Interviewer: The target is DNA-deoxyinosine glycosylase from Bacteroidales.

Target sequence: MASVHKQSFPPIEDGHLEILILGSLPGDESIRRGQYYAHPRNRFWPLMAKLLGKPLPDDYAERTEMLLSAHIGLWDVAHSAIRKGSADIQICDEEPNDIRSLIERNPRLHTIAFNGKKAEAMFRKHFPEILAIRCLLMPSTSPANAGKTLDLLVKDWNRIFSL

Starting minibinder: QELREEDYLEQVKKSDASFEERKAALEKRIKHIEDPKKREEYLKALKEAKTEKELFKVALRANLQLFRESR

Here is the predicted structure of the unmutated complex.
């Protein structure tokens, strides 16, 4: 069995987002646990804690509250897609999430950060008219991005907080 | 935090969306502005915008106003 239909989660948002972080589609461990970036080697959560100057919570609910308290939301561009394995390069036939409605619900939103190139490509394909929000391509936090250490990710990802 | 004109213009070159589609998306953001004088001012500026630079200026002002109102 080479290809499997996958679905993403509801967004983490509260109507007060300033920054939205978009991935392409959840990985298999994240789907299994029902949690964003659940793979133990994904640097996303250690990265967010370091960027925010906070200790990394062990509890998932505390992690999501850490983001919302900083007005940072999470979603994926694909609502559903077909993927062979866990890698972003293997994603095809995606249906997008309704990111237009998310933007409307969050009028303070001024920055979208793409966690990896596939997320950016999918976003531009499905939402080509949405250019009046600052969009930043960030290096992927996935363990597959072996060339980026946590400290290098911090340097790049800090740009979500600057002009 | 501020939109940068050069980043905006670069993305316009890559985008398949029309100028009118981009205006329509910005219009939806402007309609969230609570101050009726500012909302009407920015809707008028949007209607009159004929270039990407003019559209960017409206976007910057609208986003700043929305940010102020969210505080």
């Amino acid at each position: 069995m080479a290809s499997v239909h996958k679905q993403s989660f509801p967004p983490i948002e509260d109507g007060h987002l300033e920054i939205l972080i978009l991935g392409s589609l959840p990985g298999d461990e994240s789907i299994r646990r029902g949690q964003y970036y659940a793979h133990p080697r994904n640097r996303f959560w250690p990265l967010m804690a370091k960027l925010l100057g906070k200790p990394l919570p062990d509890d998932y609910a505390e992690r999501t509250e850490m983001l919302l308290s900083a007005h940072i939301g999470l979603w994926d561009v694909a609502h559903s897609a077909i993927r062979k394995g866990s890698a972003d390069i293997q994603i095809c036939d995606e249906e997008p999430n309704d990111i237009r409605s998310l933007i409307e619900r969050n009028p303070r939103l001024h920055t979208i950060a793409f966690n990896g190139k596939k997320a950016e490509a999918m976003f531009r394909k499905h939402f080509p008219e949405i250019l009046a929000i600052r969009c930043l391509l960030m290096p992927s936090t996935s363990p597959a991005n072996a060339g980026k250490t946590l400290d290098l990710l911090v340097k790049d990802w800090n740009r979500i907080f600057s002009l | 935090q501020e939109l940068r004109e050069e980043d905006y213009l670069e993305q316009v070159k890559k985008s398949d969306a029309s100028f009118e589609e981009r205006k329509a998306a910005l219009e939806k953001r402007i309609k969230h502005i609570e101050d009726p004088k500012k909302r009407e001012e920015y809707l008028k500026a949007l209607k009159e915008a004929k270039t990407e630079k003019e559209l960017f200026k409206v976007a910057l002002r609208a986003n700043l106003q929305l940010f102020r109102e969210s505080r």

All structures and binding outcomes here are a computational model's predictions, not measurements.

What does E2K do to the binder?

Designer: Predicted binding is about the same. The binder's E2, in its opening loop, only grazes target L163, and lysine finds no lasting partner. With so little contact, the charge seems to matter little. The starting sequence remains the working design.

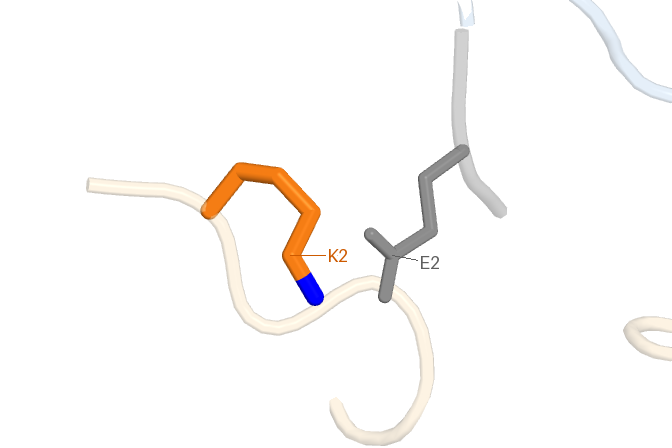
E2K, with no target residue near enough to draw; close-ups show the old side chain in gray, the new in orange and any target residues in blue. Each close-up shows one of several predicted models, with close polar atoms joined by dashes; the discussion ignores those that don't recur across predictions.

Interviewer: What about E52D?

Designer: It is a better predicted binder and becomes the working design. Neither acid at this position in helix 4 keeps contact with the target, and elsewhere binder R22 stops resting against target E129. The contacts don't explain the gain.

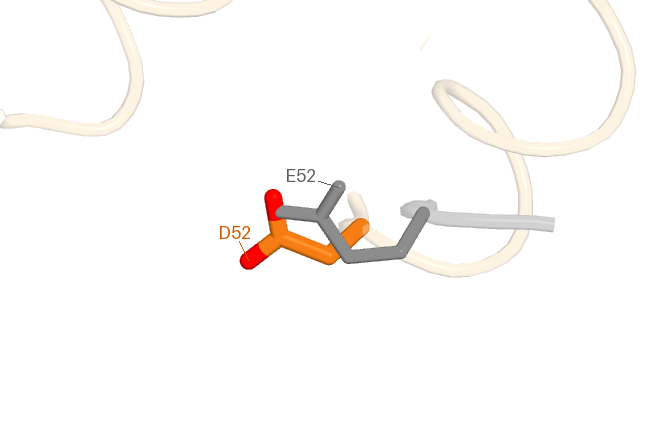
E52D, with no target residue close enough to show.

Interviewer: How does A59M/N63S fare?

Designer: Predicted binding is far weaker. Both positions are in helix 4 and meet target A132: A59 sits against it, and N63 hydrogen-bonds to its backbone. The candidate cannot be placed reliably on the target. Methionine may crowd the spot, or serine may be too short for the bond.

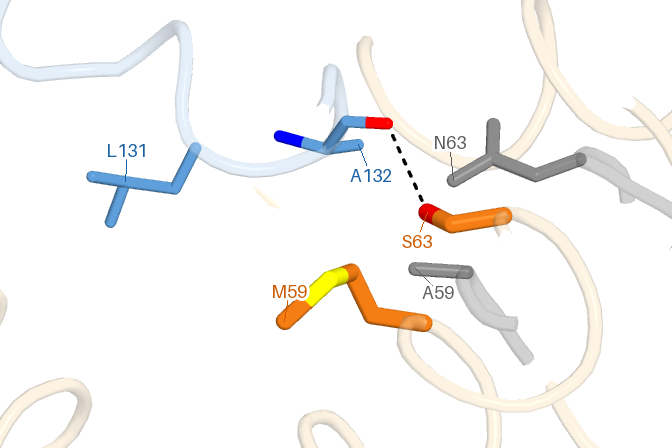
A59M/N63S beside target L131 and A132.

Interviewer: And A25T/N63D?

Designer: It is far less likely to bind, by the model, and has no dependable placement. A25 in helix 2 lies against target E129, where branched threonine may fit poorly. Aspartate lacks the amide hydrogens that N63 may donate to the backbone of target A132. Either change could be responsible.

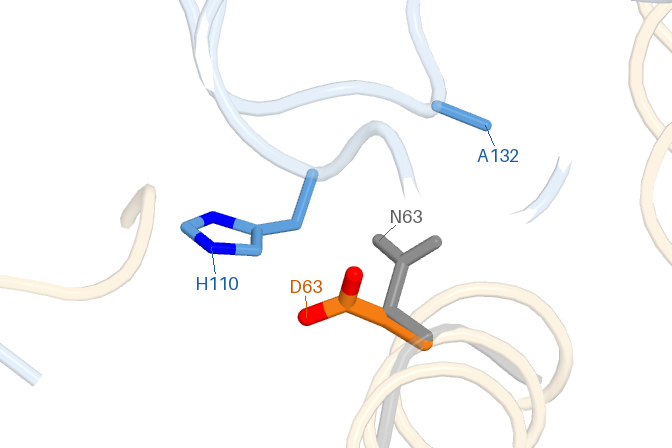
N63D overlaid on the earlier complex, with target H110 and A132.

Interviewer: What happens with V12E?

Designer: It is expected to be a much weaker binder. V12 in helix 1 only brushes target L131, yet with glutamate no convincing complex emerges. A charge is probably costly beside that hydrophobic leucine, or it may disturb the binder's own packing.

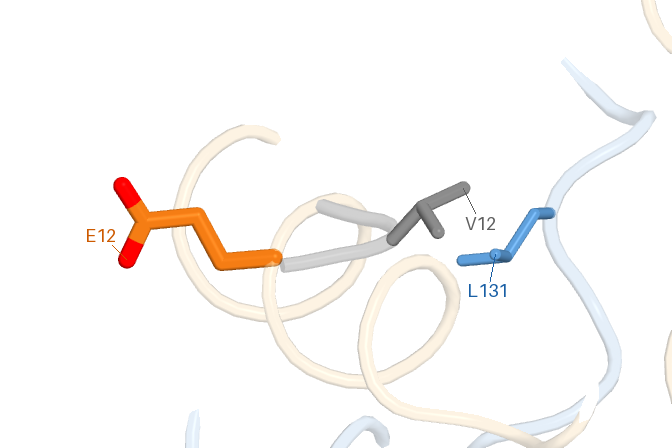
V12E overlaid on the earlier complex, near target L131.

Interviewer: How about L26G/N63T?

Designer: That is a poorer predicted binder, with an uncertain position on the target. L26 lightly touches target A132, and glycine removes that side chain while possibly loosening helix 2. Threonine may also miss the bond that N63 makes to the same alanine's backbone.

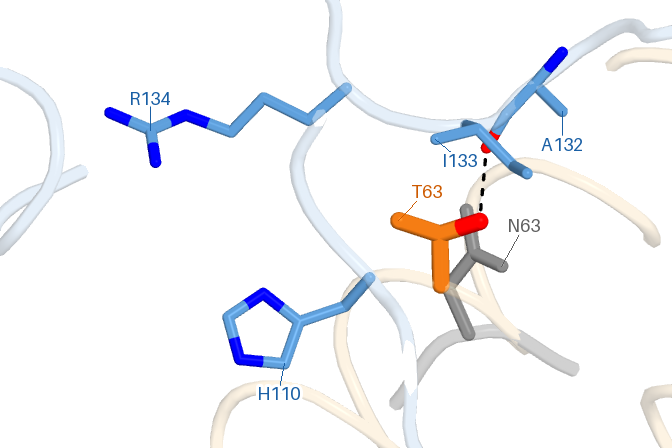
N63T with target H110, A132, I133 and R134.

Interviewer: What comes of V12I/R29E?

Designer: Much weaker predicted binding, with no trustworthy arrangement. R29 in helix 2 hydrogen-bonds to the backbone of target L109 and leans on target I133. Glutamate cannot donate that bond. The extra bulk of isoleucine near target L131 could also contribute.

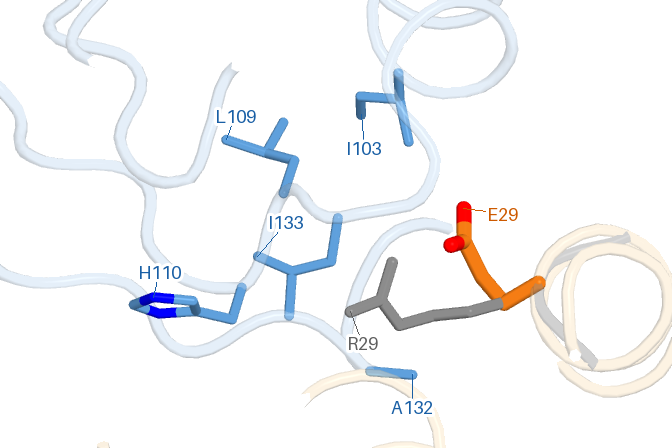
R29E overlaid on the earlier complex, with target I103, L109 and I133 among its neighbours.

Interviewer: And R22K?

Designer: By the model, it is much less likely to bind. R22 in helix 2 rests against target L131, and the lysine version has no reliable fit. Both residues are positive, so arginine's reach or its flat guanidinium group probably matters beyond its charge.

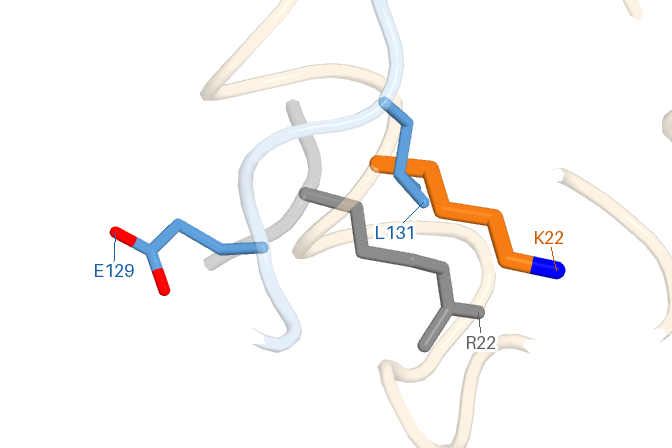
R22K near target E129 and L131.

Interviewer: What does Q11W/L66S do?

Designer: Predicted binding is weaker. Q11 in helix 1 lies against target R124 and hydrogen-bonds to it, whereas tryptophan keeps only the packing. In helix 4, position 66 trades a faint contact with target P107 for one with H110. Binder R22, R29 and N63 gain contacts with target E129, I103 and the H110 backbone, respectively, but losing the bond or the leucine may outweigh those.

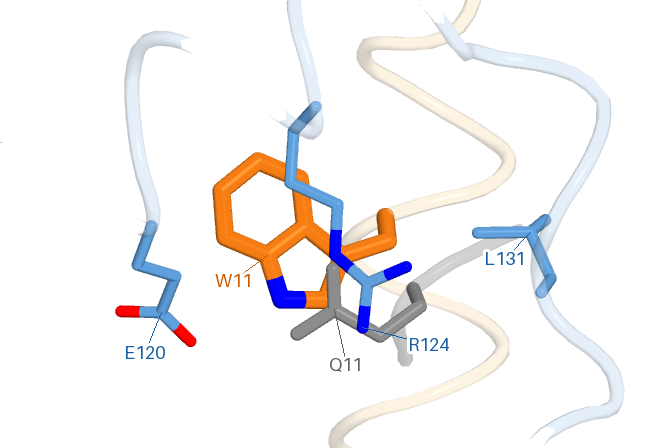
Q11W with target E120, R124 and L131.

Interviewer: And Q11K by itself?

Designer: It is expected to be a weaker binder. The hydrogen bond to target R124 gives way to a positive charge close to that positive arginine. Repulsion and the lost bond plausibly explain the result, despite a new contact between binder R29 and target A132.

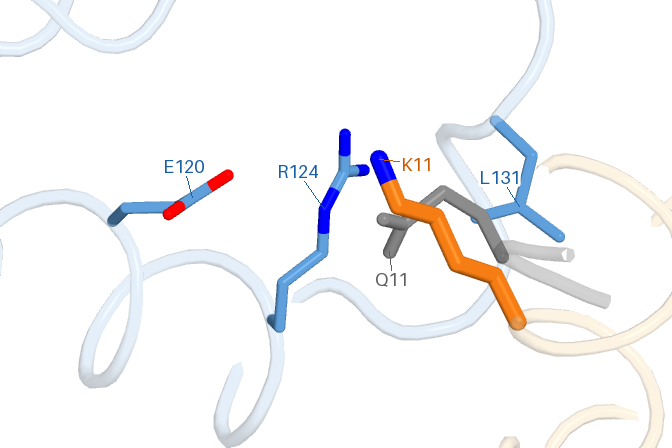
Q11K with target E120, R124 and L131.

Interviewer: How does E2D/S70F compare?

Designer: It is a far poorer predicted binder, with no settled placement. E2 only skims target R134, while S70, in the closing loop, sits against target R108. A bulky ring replacing serine is the more obvious suspect, though the two changes aren't separated.

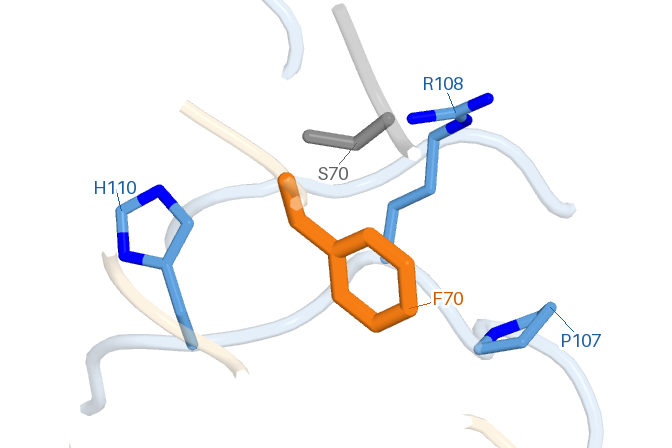
S70F beside target P107, R108 and H110.

Interviewer: What about L3F/A17L?

Designer: Predicted binding is stronger, and both changes join E52D in the working design. Both are in binder loops. L3 meets only target A132, whereas phenylalanine spreads across A132, I133 and R134. Leucine at 17 keeps alanine's partners, target P128 and E129, with a larger nonpolar side chain.

The interface also reorganizes. Binder Q11 now hydrogen-bonds to the backbone of target L131, I133 and C135. Helix 2 gives up K28's salt bridge to target E104, R29's bond to target L109 and H32's contact with target P107. The new packing and bonds seem to outweigh those losses, but neither change can take sole credit.

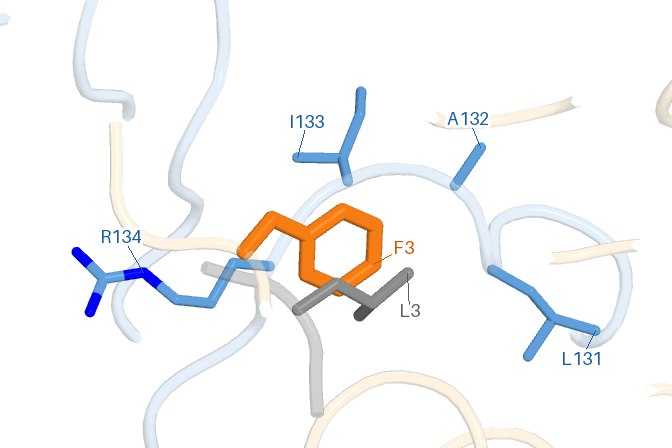
L3F with target L131, A132, I133 and R134.

Interviewer: What does V12S/R71W give?

Designer: A candidate far less likely to bind, by the model. Serine loses valine's light touch on target L131. The terminal residue, which as arginine grazes target R108, now lies against target I19 and F161. The binder shifts, and although its R29 regains the bond to target L109, its F3 leaves the target's A132 to R134 stretch for L131. That displacement may be the main cost.

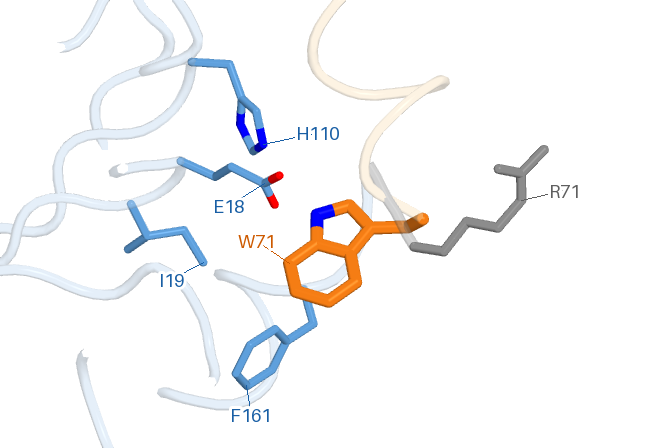
R71W with the old binder overlaid, near target E18, I19, H110 and F161.

Interviewer: And Q11M/A25L?

Designer: This is a poorer predicted binder. Methionine contacts target P128 and L131 but cannot reproduce glutamine's bonds to the backbone. Position 25 moves from target E129 to E104. As the binder shifts, its R29 and H32 recover their earlier contacts, while its F3 loses target A132 through R134. The result fits a need for glutamine's amide, though leucine may share the blame.

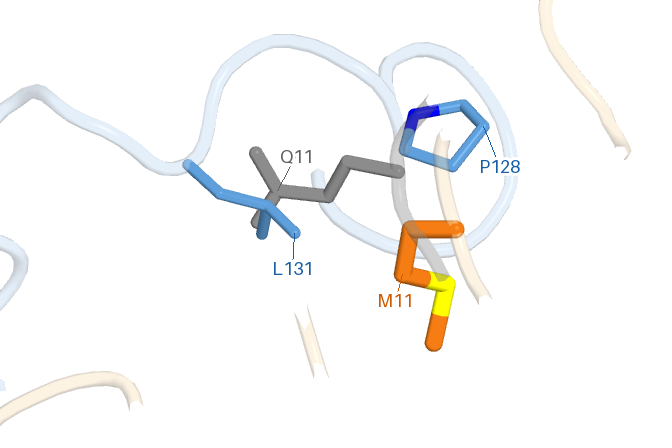
Q11M with the old binder overlaid, beside target P128 and L131.

Interviewer: How does Q1H/S70D do?

Designer: Its predicted binding is weaker. Neither residue at position 1 holds a target contact. Aspartate at 70 stays against target P107 and R108 and replaces serine's hydrogen bond to R108 with a salt bridge. That looks favorable, so the local contacts don't explain the result, although binder H32 does lose contact with target E104.

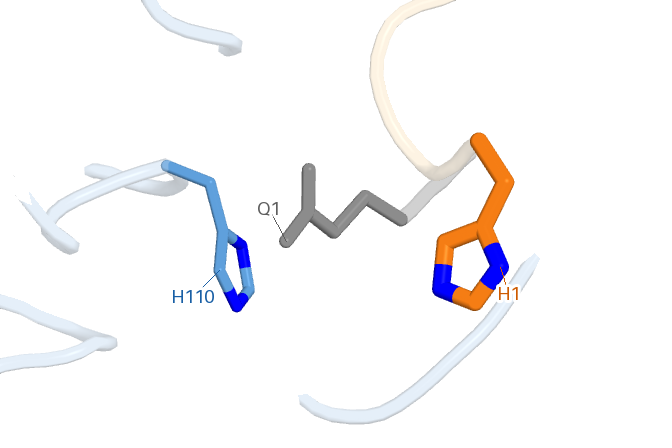
Q1H with target H110.

Interviewer: What about S15R/R29M?

Designer: It is expected to be a far weaker binder, and its docking is unresolved. S15, in the loop after helix 1, hydrogen-bonds to the backbone of target P128 and nestles against target L131. Arginine may be too large there. R29 now only brushes target I103, L109, A132 and I133, but its replacement could still matter.

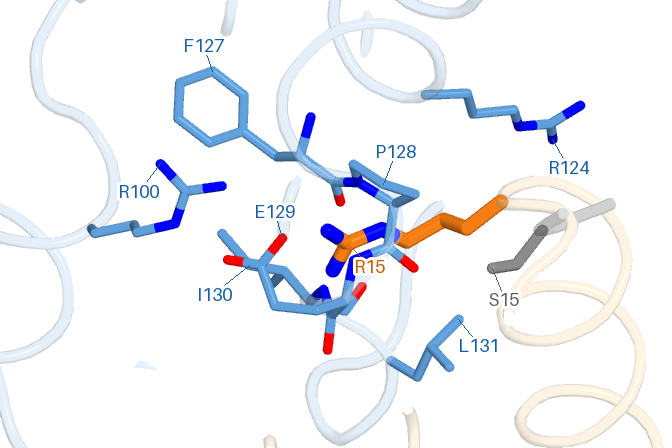
S15R overlaid on the earlier complex, with target residues including P128, E129 and L131.

Interviewer: And F3Y/K14E?

Designer: Predicted binding is much weaker. K14 in helix 1 forms a salt bridge with target E120 and lies against target R124 despite their like charges. Glutamate holds on to neither. The binder sits differently, with tyrosine on target R124 and L131, away from A132 through R134. The lost bridge or the added hydroxyl could drive that move.

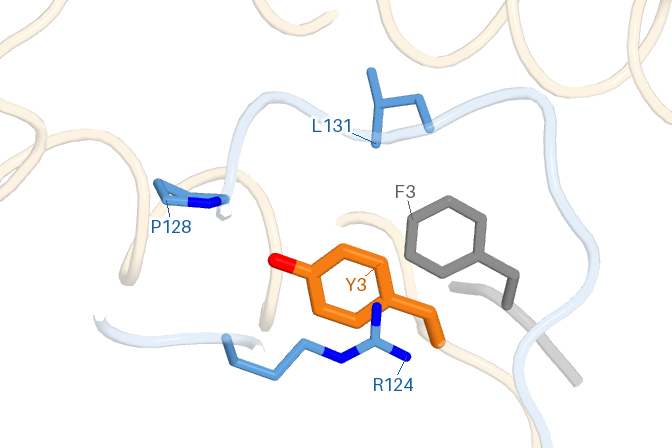
F3Y with the old binder overlaid, near target R124, P128 and L131.

Interviewer: What happens with H32Y/N63T?

Designer: It is a much poorer predicted binder, lacking a credible bound arrangement. H32 in helix 2 rests on target E104, where tyrosine may be too bulky. Threonine again replaces the asparagine that bonds to the backbone of target A132, a recurring suspect that is never changed alone.

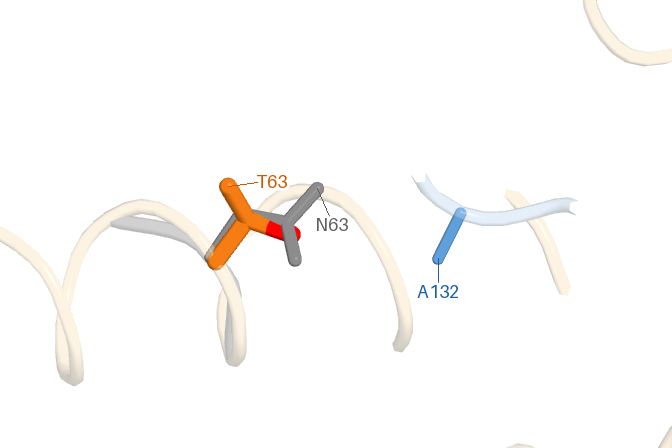
N63T overlaid on the earlier complex, beside target A132.

Interviewer: How about D7E/F67G?

Designer: Predicted binding is far stronger, and this becomes the working design. D7 in helix 1 has no lasting partner, while glutamate, one carbon longer, reaches target R134. Their opposite charges may help, though the contact appears as packing. In helix 4, F67 presses against target R108, while glycine only grazes P107 and R108. Removing the ring might relieve crowding, but either change could supply the gain. Binder K14 also stops leaning on target R124.

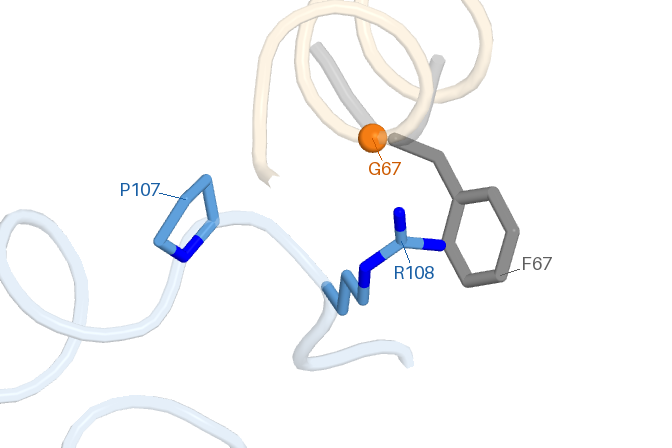
F67G beside target P107 and R108.

Interviewer: Which design is best overall?

Designer: The one carrying L3F/D7E/A17L/E52D/F67G. It is expected to be a far stronger binder than the start, and its interface is predicted with confidence.

Its sequence: QEFREEEYLEQVKKSDLSFEERKAALEKRIKHIEDPKKREEYLKALKEAKTDKELFKVALRANLQLGRESR

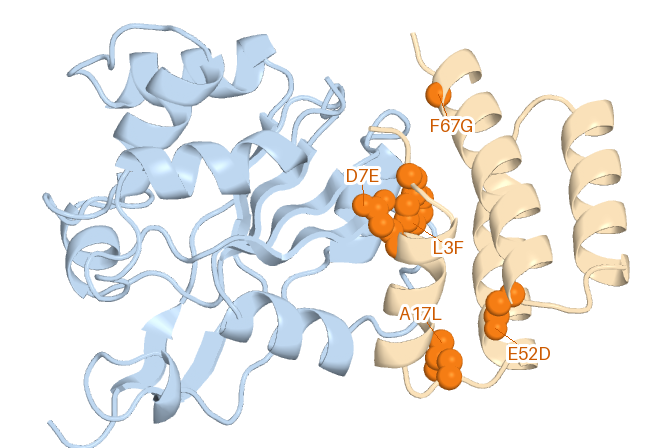
The whole final complex, with the target pale blue, the binder pale orange and side chains that differ from the start as orange spheres.

Interviewer: What does this target want from a binder?

Designer: The predictions favor covering the target's loop and strand from P128 to C135 with close packing and hydrogen bonds to its backbone. On the binder, the packing comes from aromatic F3 and Y8, nonpolar L17, small A25, and the long side chains of E7 and R22. The backbone bonds come from neutral polar Q11, S15 and N63. Around that patch, positive K14 pairs with target E120, H32 meets target E104, and small G67 and S70 lie by target P107 and R108.

Single changes argue most directly against lysine at binder positions 11 or 22 and glutamate at 12. Paired changes suggest, less firmly, avoiding replacement of N63, bulk at 15 or 70, charge reversal at 14, and anything that draws F3 away from target A132 through R134.